Substitutions in a minibinder against a DUF559 domain-containing protein

The target is a DUF559 domain-containing protein from Pseudomonadota, possibly a single domain of it. Its sequence is: MPTWNPRNTKRARKLRNTATPAEQRLWQHLSRSQPGAKFSRQMPVGPWYADFLCRELKLVIELDGFSHDVQPDRDERRDADLRELGYHVLHFTNADVMNNTEGVVIAIQRKIADLRGLK

The starting binder, a minibinder of 64 residues, is: SMSKEEMIKMYAESYAINGREDPEAAEDIKYDMVEKGLVKSKKDALKLLEKLYKPVKKEMKKLQ

In silico complex, binder last:
Amino acid sequence: MPTWNPRNTKRARKLRNTATPAEQRLWQHLSRSQPGAKFSRQMPVGPWYADFLCRELKLVIELDGFSHDVQPDRDERRDADLRELGYHVLHFTNADVMNNTEGVVIAIQRKIADLRGLK
Amino acid sequence: SMSKEEMIKMYAESYAINGREDPEAAEDIKYDMVEKGLVKSKKDALKLLEKLYKPVKKEMKKLQ
Repeated sequence: MPTWNPRNTKRARKLRNTATPAEQRLWQHLSRSQPGAKFSRQMPVGPWYADFLCRELKLVIELDGFSHDVQPDRDERRDADLRELGYHVLHFTNADVMNNTEGVVIAIQRKIADLRGLK
Repeated sequence: SMSKEEMIKMYAESYAINGREDPEAAEDIKYDMVEKGLVKSKKDALKLLEKLYKPVKKEMKKLQ
């Protein structure tokens, strides 16, 4: 069972309402259904928070920070838990978002189309 | 496993970020809280989320 600790450094920073520049940049493009599907920020999925969630398609977008702050075994456990709950997970780095925002948005749009076309 | 109090805090934090600006997110939060047995109804969920809104927002800003 995954354990959520709000005192974890990465999670605590997000809860302090100090969204990273990458999170702010991507939200400017995901809000108001701009990519063709509705997203919400910081939504609980099981014991985890999703950085961005499209509930309709069970699609989670995760922005990964520097490796210094990443706990690889916890990240693998979170991804496994989300996928077991039926969620699709896309990962982008903060650098991807800041340096290639259009490419990130296009990738998300393609995933949305793929998920809708898999029926 | 998480306590009920910890789960309520998760939803209150999510609501403080999203829920007033995003009615669909607020509905999902309320639905989940009822499903997990944290409250008895969506109306009770909303009352609790609104009660916790200002304290949680204030705590979130202090954790920088």

The site centres on the target's strand residues S40 to P44, W48 and Y49, flanked by K38 in a loop and by L15, R16, N17 and R55 in helices. The binder's first helix lies against target R41, Q42, P44 and Y49, its second meets M43 and R55, and its third reaches L15 and R16. All structures here are computer models, and the effects on binding are predicted from them, not measured. Each candidate is made from the baseline, the best design so far, and compared with it.

The first candidate changes N to A at position 18, in the first helix. Its predicted engagement with the target remains steady. Alanine gives up a hydrogen bond to the backbone of target R41 but still rests against that residue, so the bond seems to add little. The starting design stays the baseline.

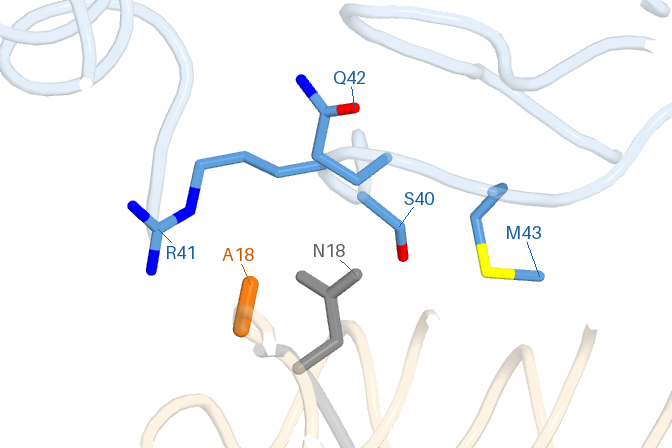
N to A at position 18, with the old side chain gray, the new one orange and target S40, R41, Q42 and M43 blue. Each close-up shows one of several predicted models, with close polar atoms joined by dashes; the text counts only contacts that most of the models share.

Next comes I to K at position 17. For this binder, the substitution is predicted to help binding. Isoleucine touches only target Q42, whereas lysine also lies along L15 to T18, hydrogen-bonds to the R16 backbone and forms a salt bridge with E23. A long chain with a charged tip probably suits this polar patch. Elsewhere, binder D32 gains contact with target M43, and binder D28 loses its salt bridge to target R55. This candidate becomes the baseline.

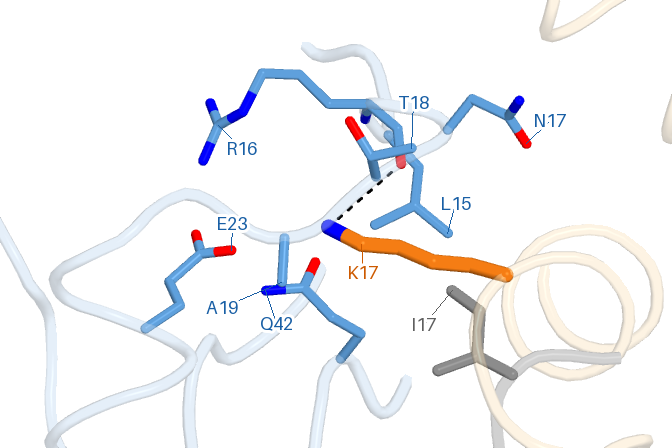
I to K at position 17, with target L15 to A19, E23 and Q42.

In the second helix, E to D at position 24 appears to have no effect on predicted binding. The shorter acid still touches target K38 but no longer forms a salt bridge with it. That bridge may be dispensable, or offset by new contacts such as binder S14 against target P44. The baseline keeps E24.

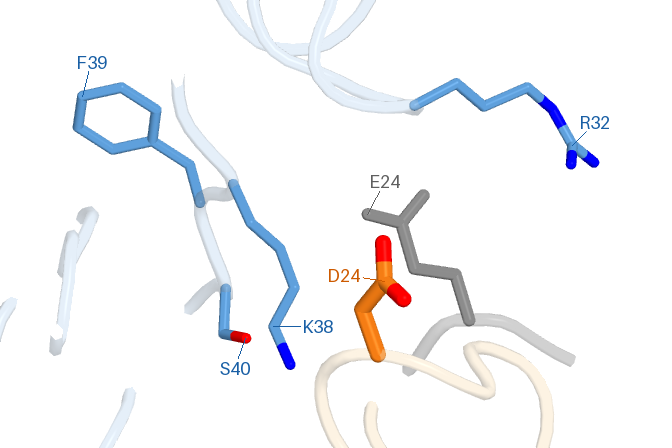
E to D at position 24, with target R32, K38, F39 and S40.

Another candidate pairs E to K at position 24 with L to K at position 63. Its predicted engagement fades sharply, and it cannot be placed reliably on the target. Binder E24 pairs with target K38, and binder L63 grazes target K14, so either new lysine could meet a like charge. Neither is kept.

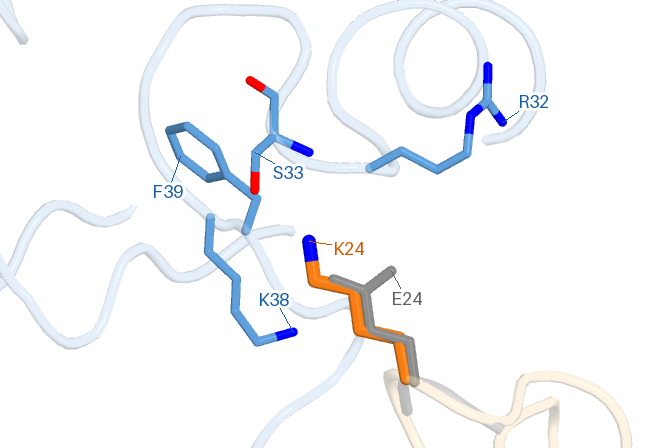
E to K at position 24, laid onto the baseline pose beside target R32, S33, K38 and F39.

For this binder, D to W at position 32 is predicted to hinder binding greatly. The aspartate, in the second helix, touches target M43 and forms a salt bridge with R55. Tryptophan leans on target R55 and Y87 instead, and its bulk apparently cannot replace the charge pair. D32 stays.

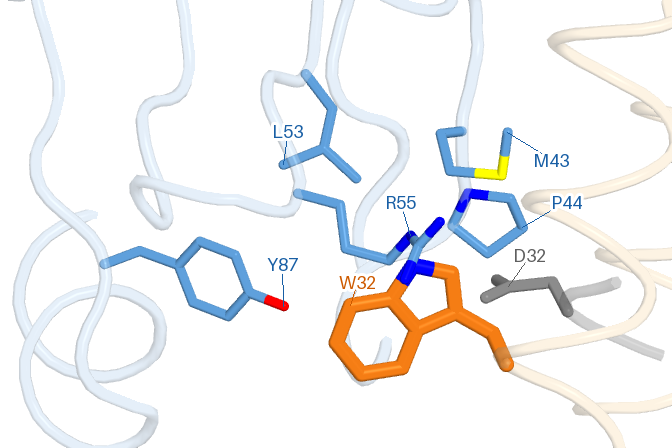
D to W at position 32, with target M43, R55 and Y87.

In the third helix, M to D at position 60 appears to leave predicted binding unchanged. Methionine rests on target L15 and N17, while aspartate finds no lasting partner. Binder K17 also loses its hydrogen bond to target R16, and binder Y31 gains contact with target R55. The methionine seems dispensable, but the baseline stands.

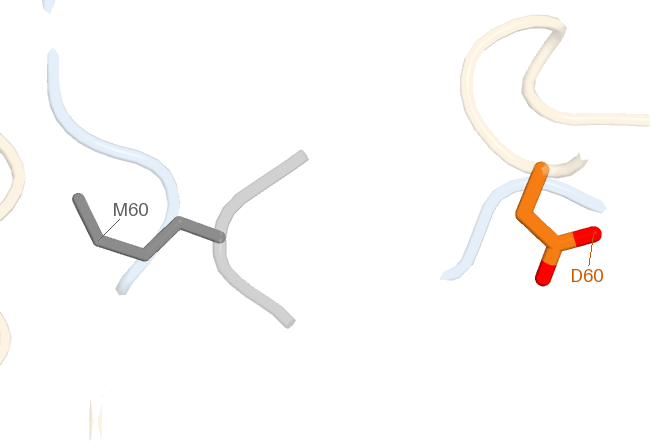
M to D at position 60, with the old binder laid onto the new pose and no target residue near enough to draw.

With D to G at position 28, modelled engagement fades. The aspartate, in the second helix, makes a salt bridge with target K38 and a hydrogen bond to S40. Glycine makes neither and only skims target M43 and R55. The lost bonds are a likely cause, and glycine may also loosen the helix. D28 is retained.

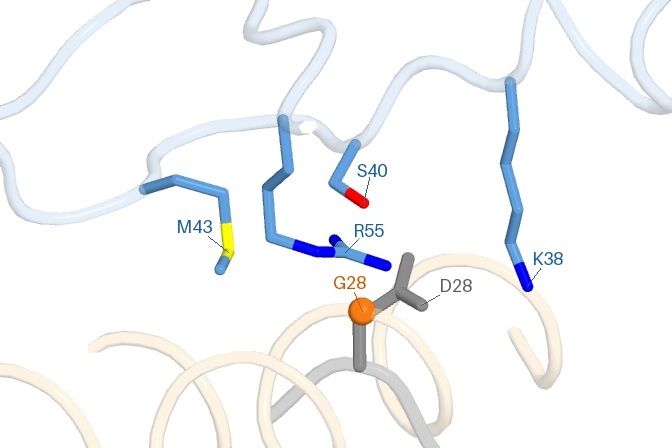
D to G at position 28, with target K38, S40, M43 and R55.

Together, Y to V at position 11 and K to F at position 17 are predicted to hinder binding. Valine keeps the contact with target P44. Phenylalanine lies against target R41 and Q42 but cannot make lysine's bonds to R16 and E23, and the binder shifts. That loss is a plausible cause, though the smaller side chain at position 11 may contribute. Both are set aside.

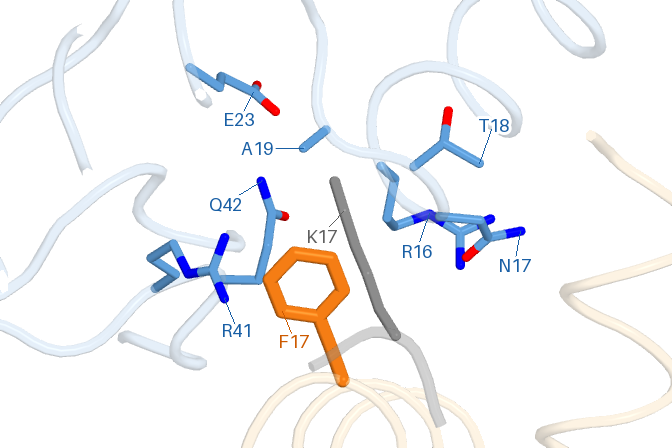
K to F at position 17, with target R16, E23, R41 and Q42.

Combining Y to F at position 11 with M to D at position 60 appears to impair binding in the model. Phenylalanine still meets target P44, but the pose moves and position 60 leaves target L15 and N17. Since D60 alone is neutral, the comparison points to the missing tyrosine hydroxyl, at least in this pairing. The contacts do not show why it matters. The baseline is unchanged.

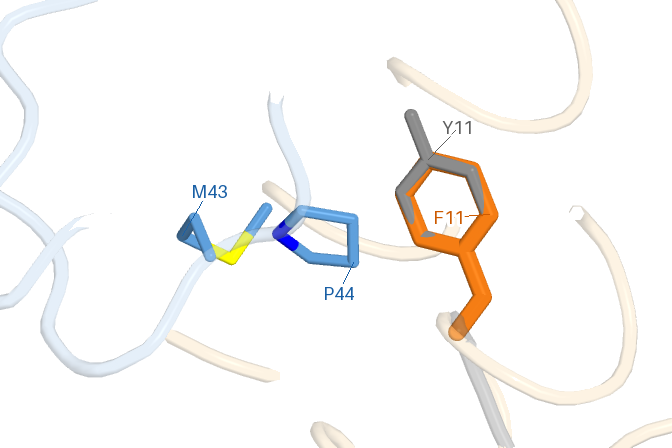
Y to F at position 11 near target M43 and P44, with the old binder laid onto the new pose.

The next candidate carries S to D at position 14 and M to E at position 60. Its predicted engagement fades steeply, with no dependable bound arrangement. In the baseline, S14 hydrogen-bonds to the backbone of target Q42, where a larger, charged group may fit poorly. The other substitution removes the methionine lying on target L15 and N17, and its share is not separated. The pair is dropped.

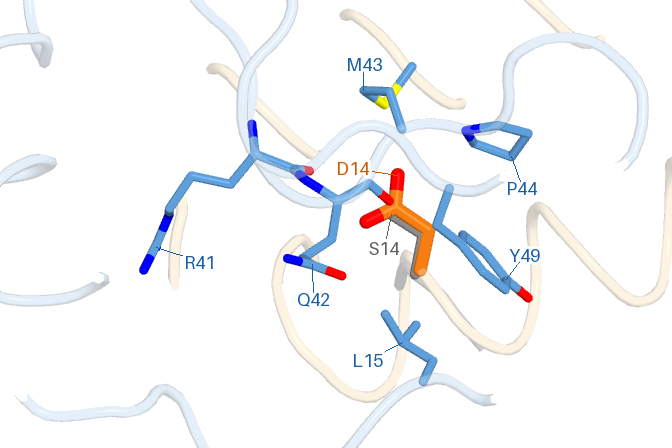
S to D at position 14, laid onto the baseline pose near target L15, Q42, P44 and Y49.

For this binder, Y to R at position 11 with E to A at position 24 is expected to hinder binding severely. The model settles on no convincing complex. The pair removes both the ring against target P44 and the acid facing target K38, and makes the binder more positive beside a basic surface. Any of these could contribute, and the baseline stands.

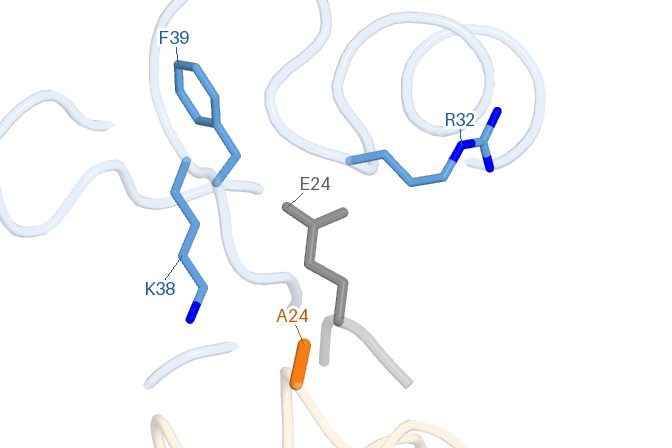
E to A at position 24, with target R32, K38 and F39.

Y to F at position 11, now with M to R at position 60, appears to impair predicted binding. The ring stays on target P44, arginine does not take over methionine's contacts, and the binder shifts, with its K17 losing the hydrogen bond to target R16. The result fits a preference for tyrosine at position 11, although arginine is not tested alone. Neither is adopted.

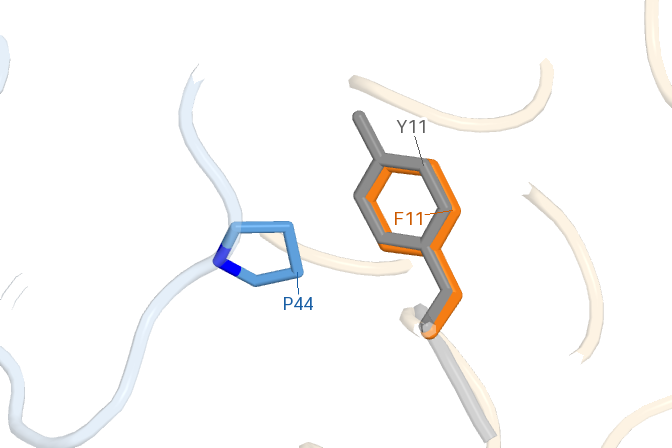
Y to F at position 11 beside target P44, with the old binder laid onto the new pose.

With E to W at position 13 and D to Q at position 32, computed engagement falls a long way, and the binder's placement becomes uncertain. In the baseline, E13 hydrogen-bonds to target Y49 and D32 pairs with target R55. Tryptophan may crowd the first spot, and neutral glutamine cannot form a salt bridge at the second. Both acids stay.

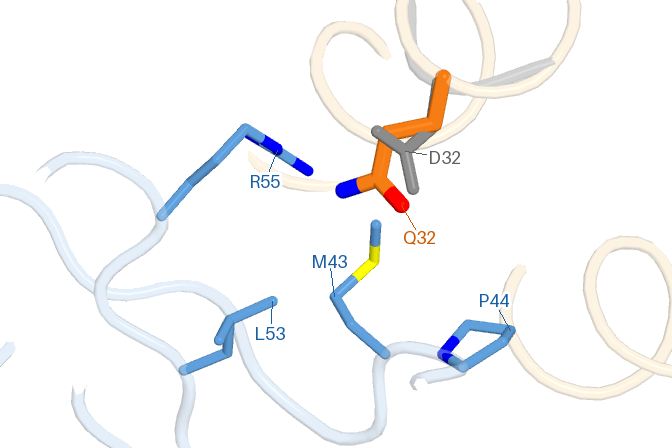
D to Q at position 32, laid onto the baseline pose near target M43, P44, L53 and R55.

In the third helix, K to Y at position 57 with K to D at position 61 is predicted to hinder binding. Binder K57 hydrogen-bonds to target N17, which K61 only brushes. In their place, tyrosine skims target N8 and A12, and aspartate forms a salt bridge with target R11. The pose moves and binder K17 loses its bond to target R16, so the new bridge may not repay what is lost. The lysines remain.

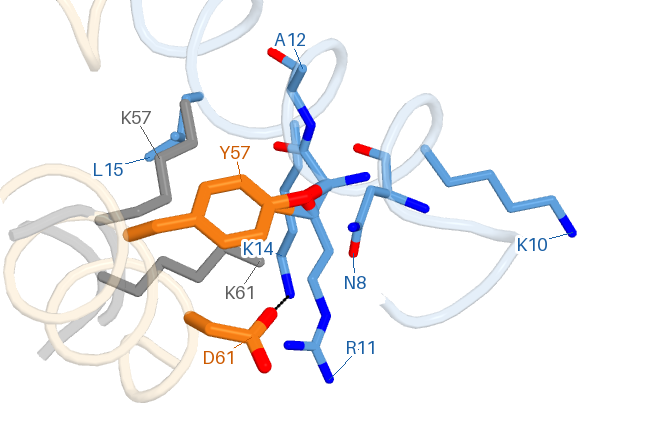
K to Y at position 57 and K to D at position 61 near target N8, R11 and A12, with the old binder laid onto the new pose.

M to L at position 2 with D to A at position 28 appears to impair modelled binding. Leucine, in the opening loop, grazes target G46 and P47 as methionine does. Alanine rests on target M43 but gives up the bonds to K38 and S40. Alanine favors helices, so those lost bonds explain this result and the glycine one better than flexibility does. The baseline holds.

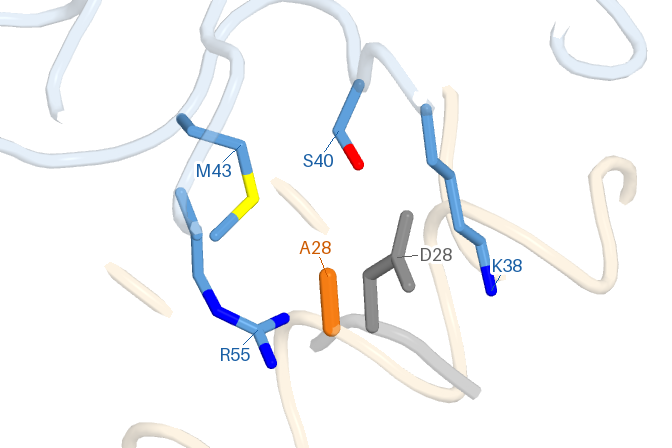
D to A at position 28, with target K38, S40, M43 and R55.

Another candidate joins E to D at position 24 with Y to L at position 31. Its predicted engagement intensifies. D24 again touches target K38 without a salt bridge. Leucine settles against target R55, whereas tyrosine has no consistent contact, and binder D28 and E35 also reach R55, the latter through a salt bridge. Since D24 alone is neutral, leucine probably makes the difference, perhaps by fitting along the arginine's nonpolar stem. Both substitutions enter the baseline.

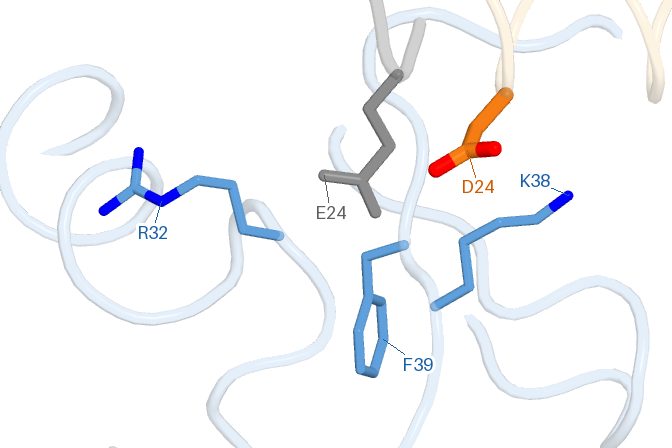
E to D at position 24, with target R32, K38 and F39.

For this binder, M to Y at position 10 with N to Q at position 18 is predicted to hinder binding greatly, and no trustworthy pose emerges. Binder M10 nestles among target P44, P47, W48 and Y49, while N18 only brushes target R41 and Q42. A rigid ring may not fit where flexible methionine does, though glutamine's part is unresolved. Neither is carried forward.

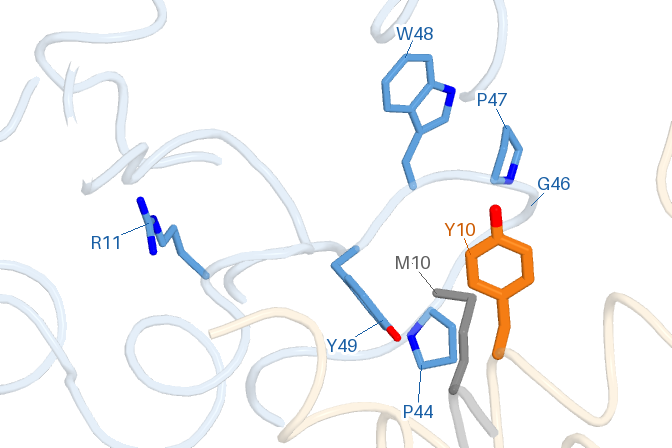
M to Y at position 10, with target P44, P47, W48 and Y49.

M to L at position 2 with A to T at position 25 appears to improve predicted binding greatly. Position 2 touches target P47 either way. In the second helix, alanine scarcely reaches target S40 and M43, whereas threonine sits against S40 and hydrogen-bonds to the R41 backbone. Binder D22 also gains contact with target W27 and a salt bridge to R41. The contacts suggest a role for threonine, but no candidate isolates it. Both substitutions join the baseline.

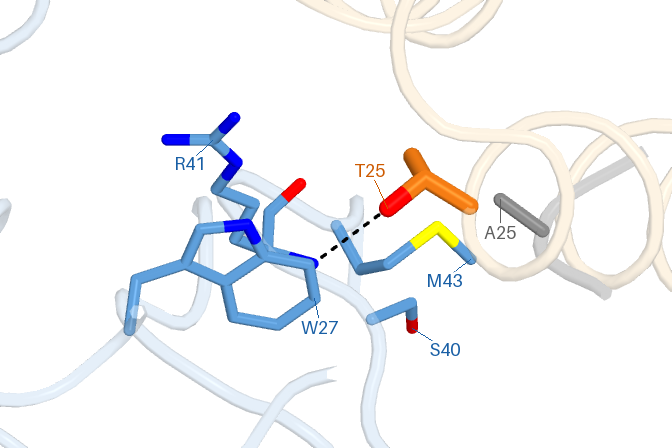
A to T at position 25, with target W27, S40, R41 and M43.

With T to S at position 25 and M to E at position 60, predicted engagement fades. Serine keeps threonine's contact with target S40 and its bond to R41. Glutamate loses methionine's light touch on target N17, and binder Q64 leaves that residue too. Either the missing methyl group or the looser end of the binder could matter, and the contacts do not decide between them. The baseline is retained.

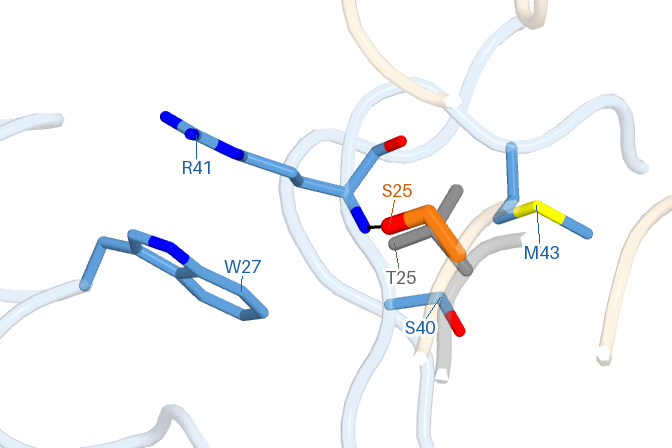
T to S at position 25, with target W27, S40, R41 and M43.

The best design overall carries L2, K17, D24, T25 and L31, and is predicted to bind far better than the start, with a confidently modelled interface. Its sequence is: SLSKEEMIKMYAESYAKNGREDPDTAEDIKLDMVEKGLVKSKKDALKLLEKLYKPVKKEMKKLQ

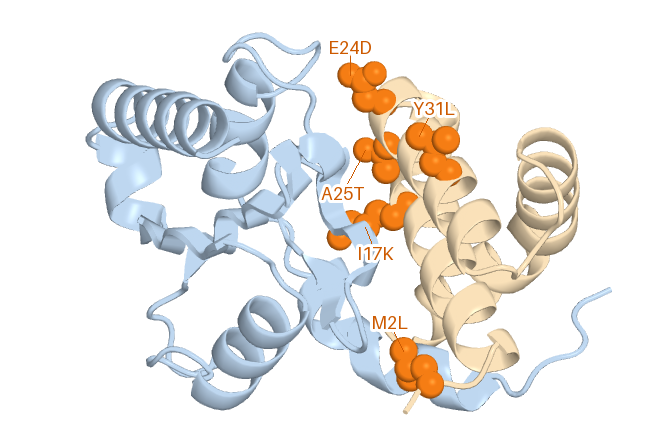
The final complex, with the target pale blue, the binder pale orange and the side chains that differ from the start as orange spheres.

On the binder's first helix, the predictions favor methionine at position 10 among target P44, P47, W48 and Y49, tyrosine at 11 against P44, glutamate at 13 for Y49 and a small hydroxyl side chain at 14 for the Q42 backbone. These preferences come from paired substitutions and are tentative. The evidence is more direct for lysine at 17, which reaches the backbone of target R16.

On the second helix, they favor acids at 28 and 32, facing target K38, S40 and R55, and leucine at 31 against R55, which binder E35 also pairs with. Threonine at 25, bonding to the target's R41 backbone, is favored in company with leucine at 2.

Binder positions 18, 24 and 60 tolerate alanine, aspartate and aspartate respectively, each taken alone. The predictions discourage removing the acids at 28 and 32. They also discourage the tested combinations that remove the acid at 24, replace the tyrosine at 11 or the lysines at 57 and 61, put a charge at 14, or bring aromatic bulk to 10, 13 or 17.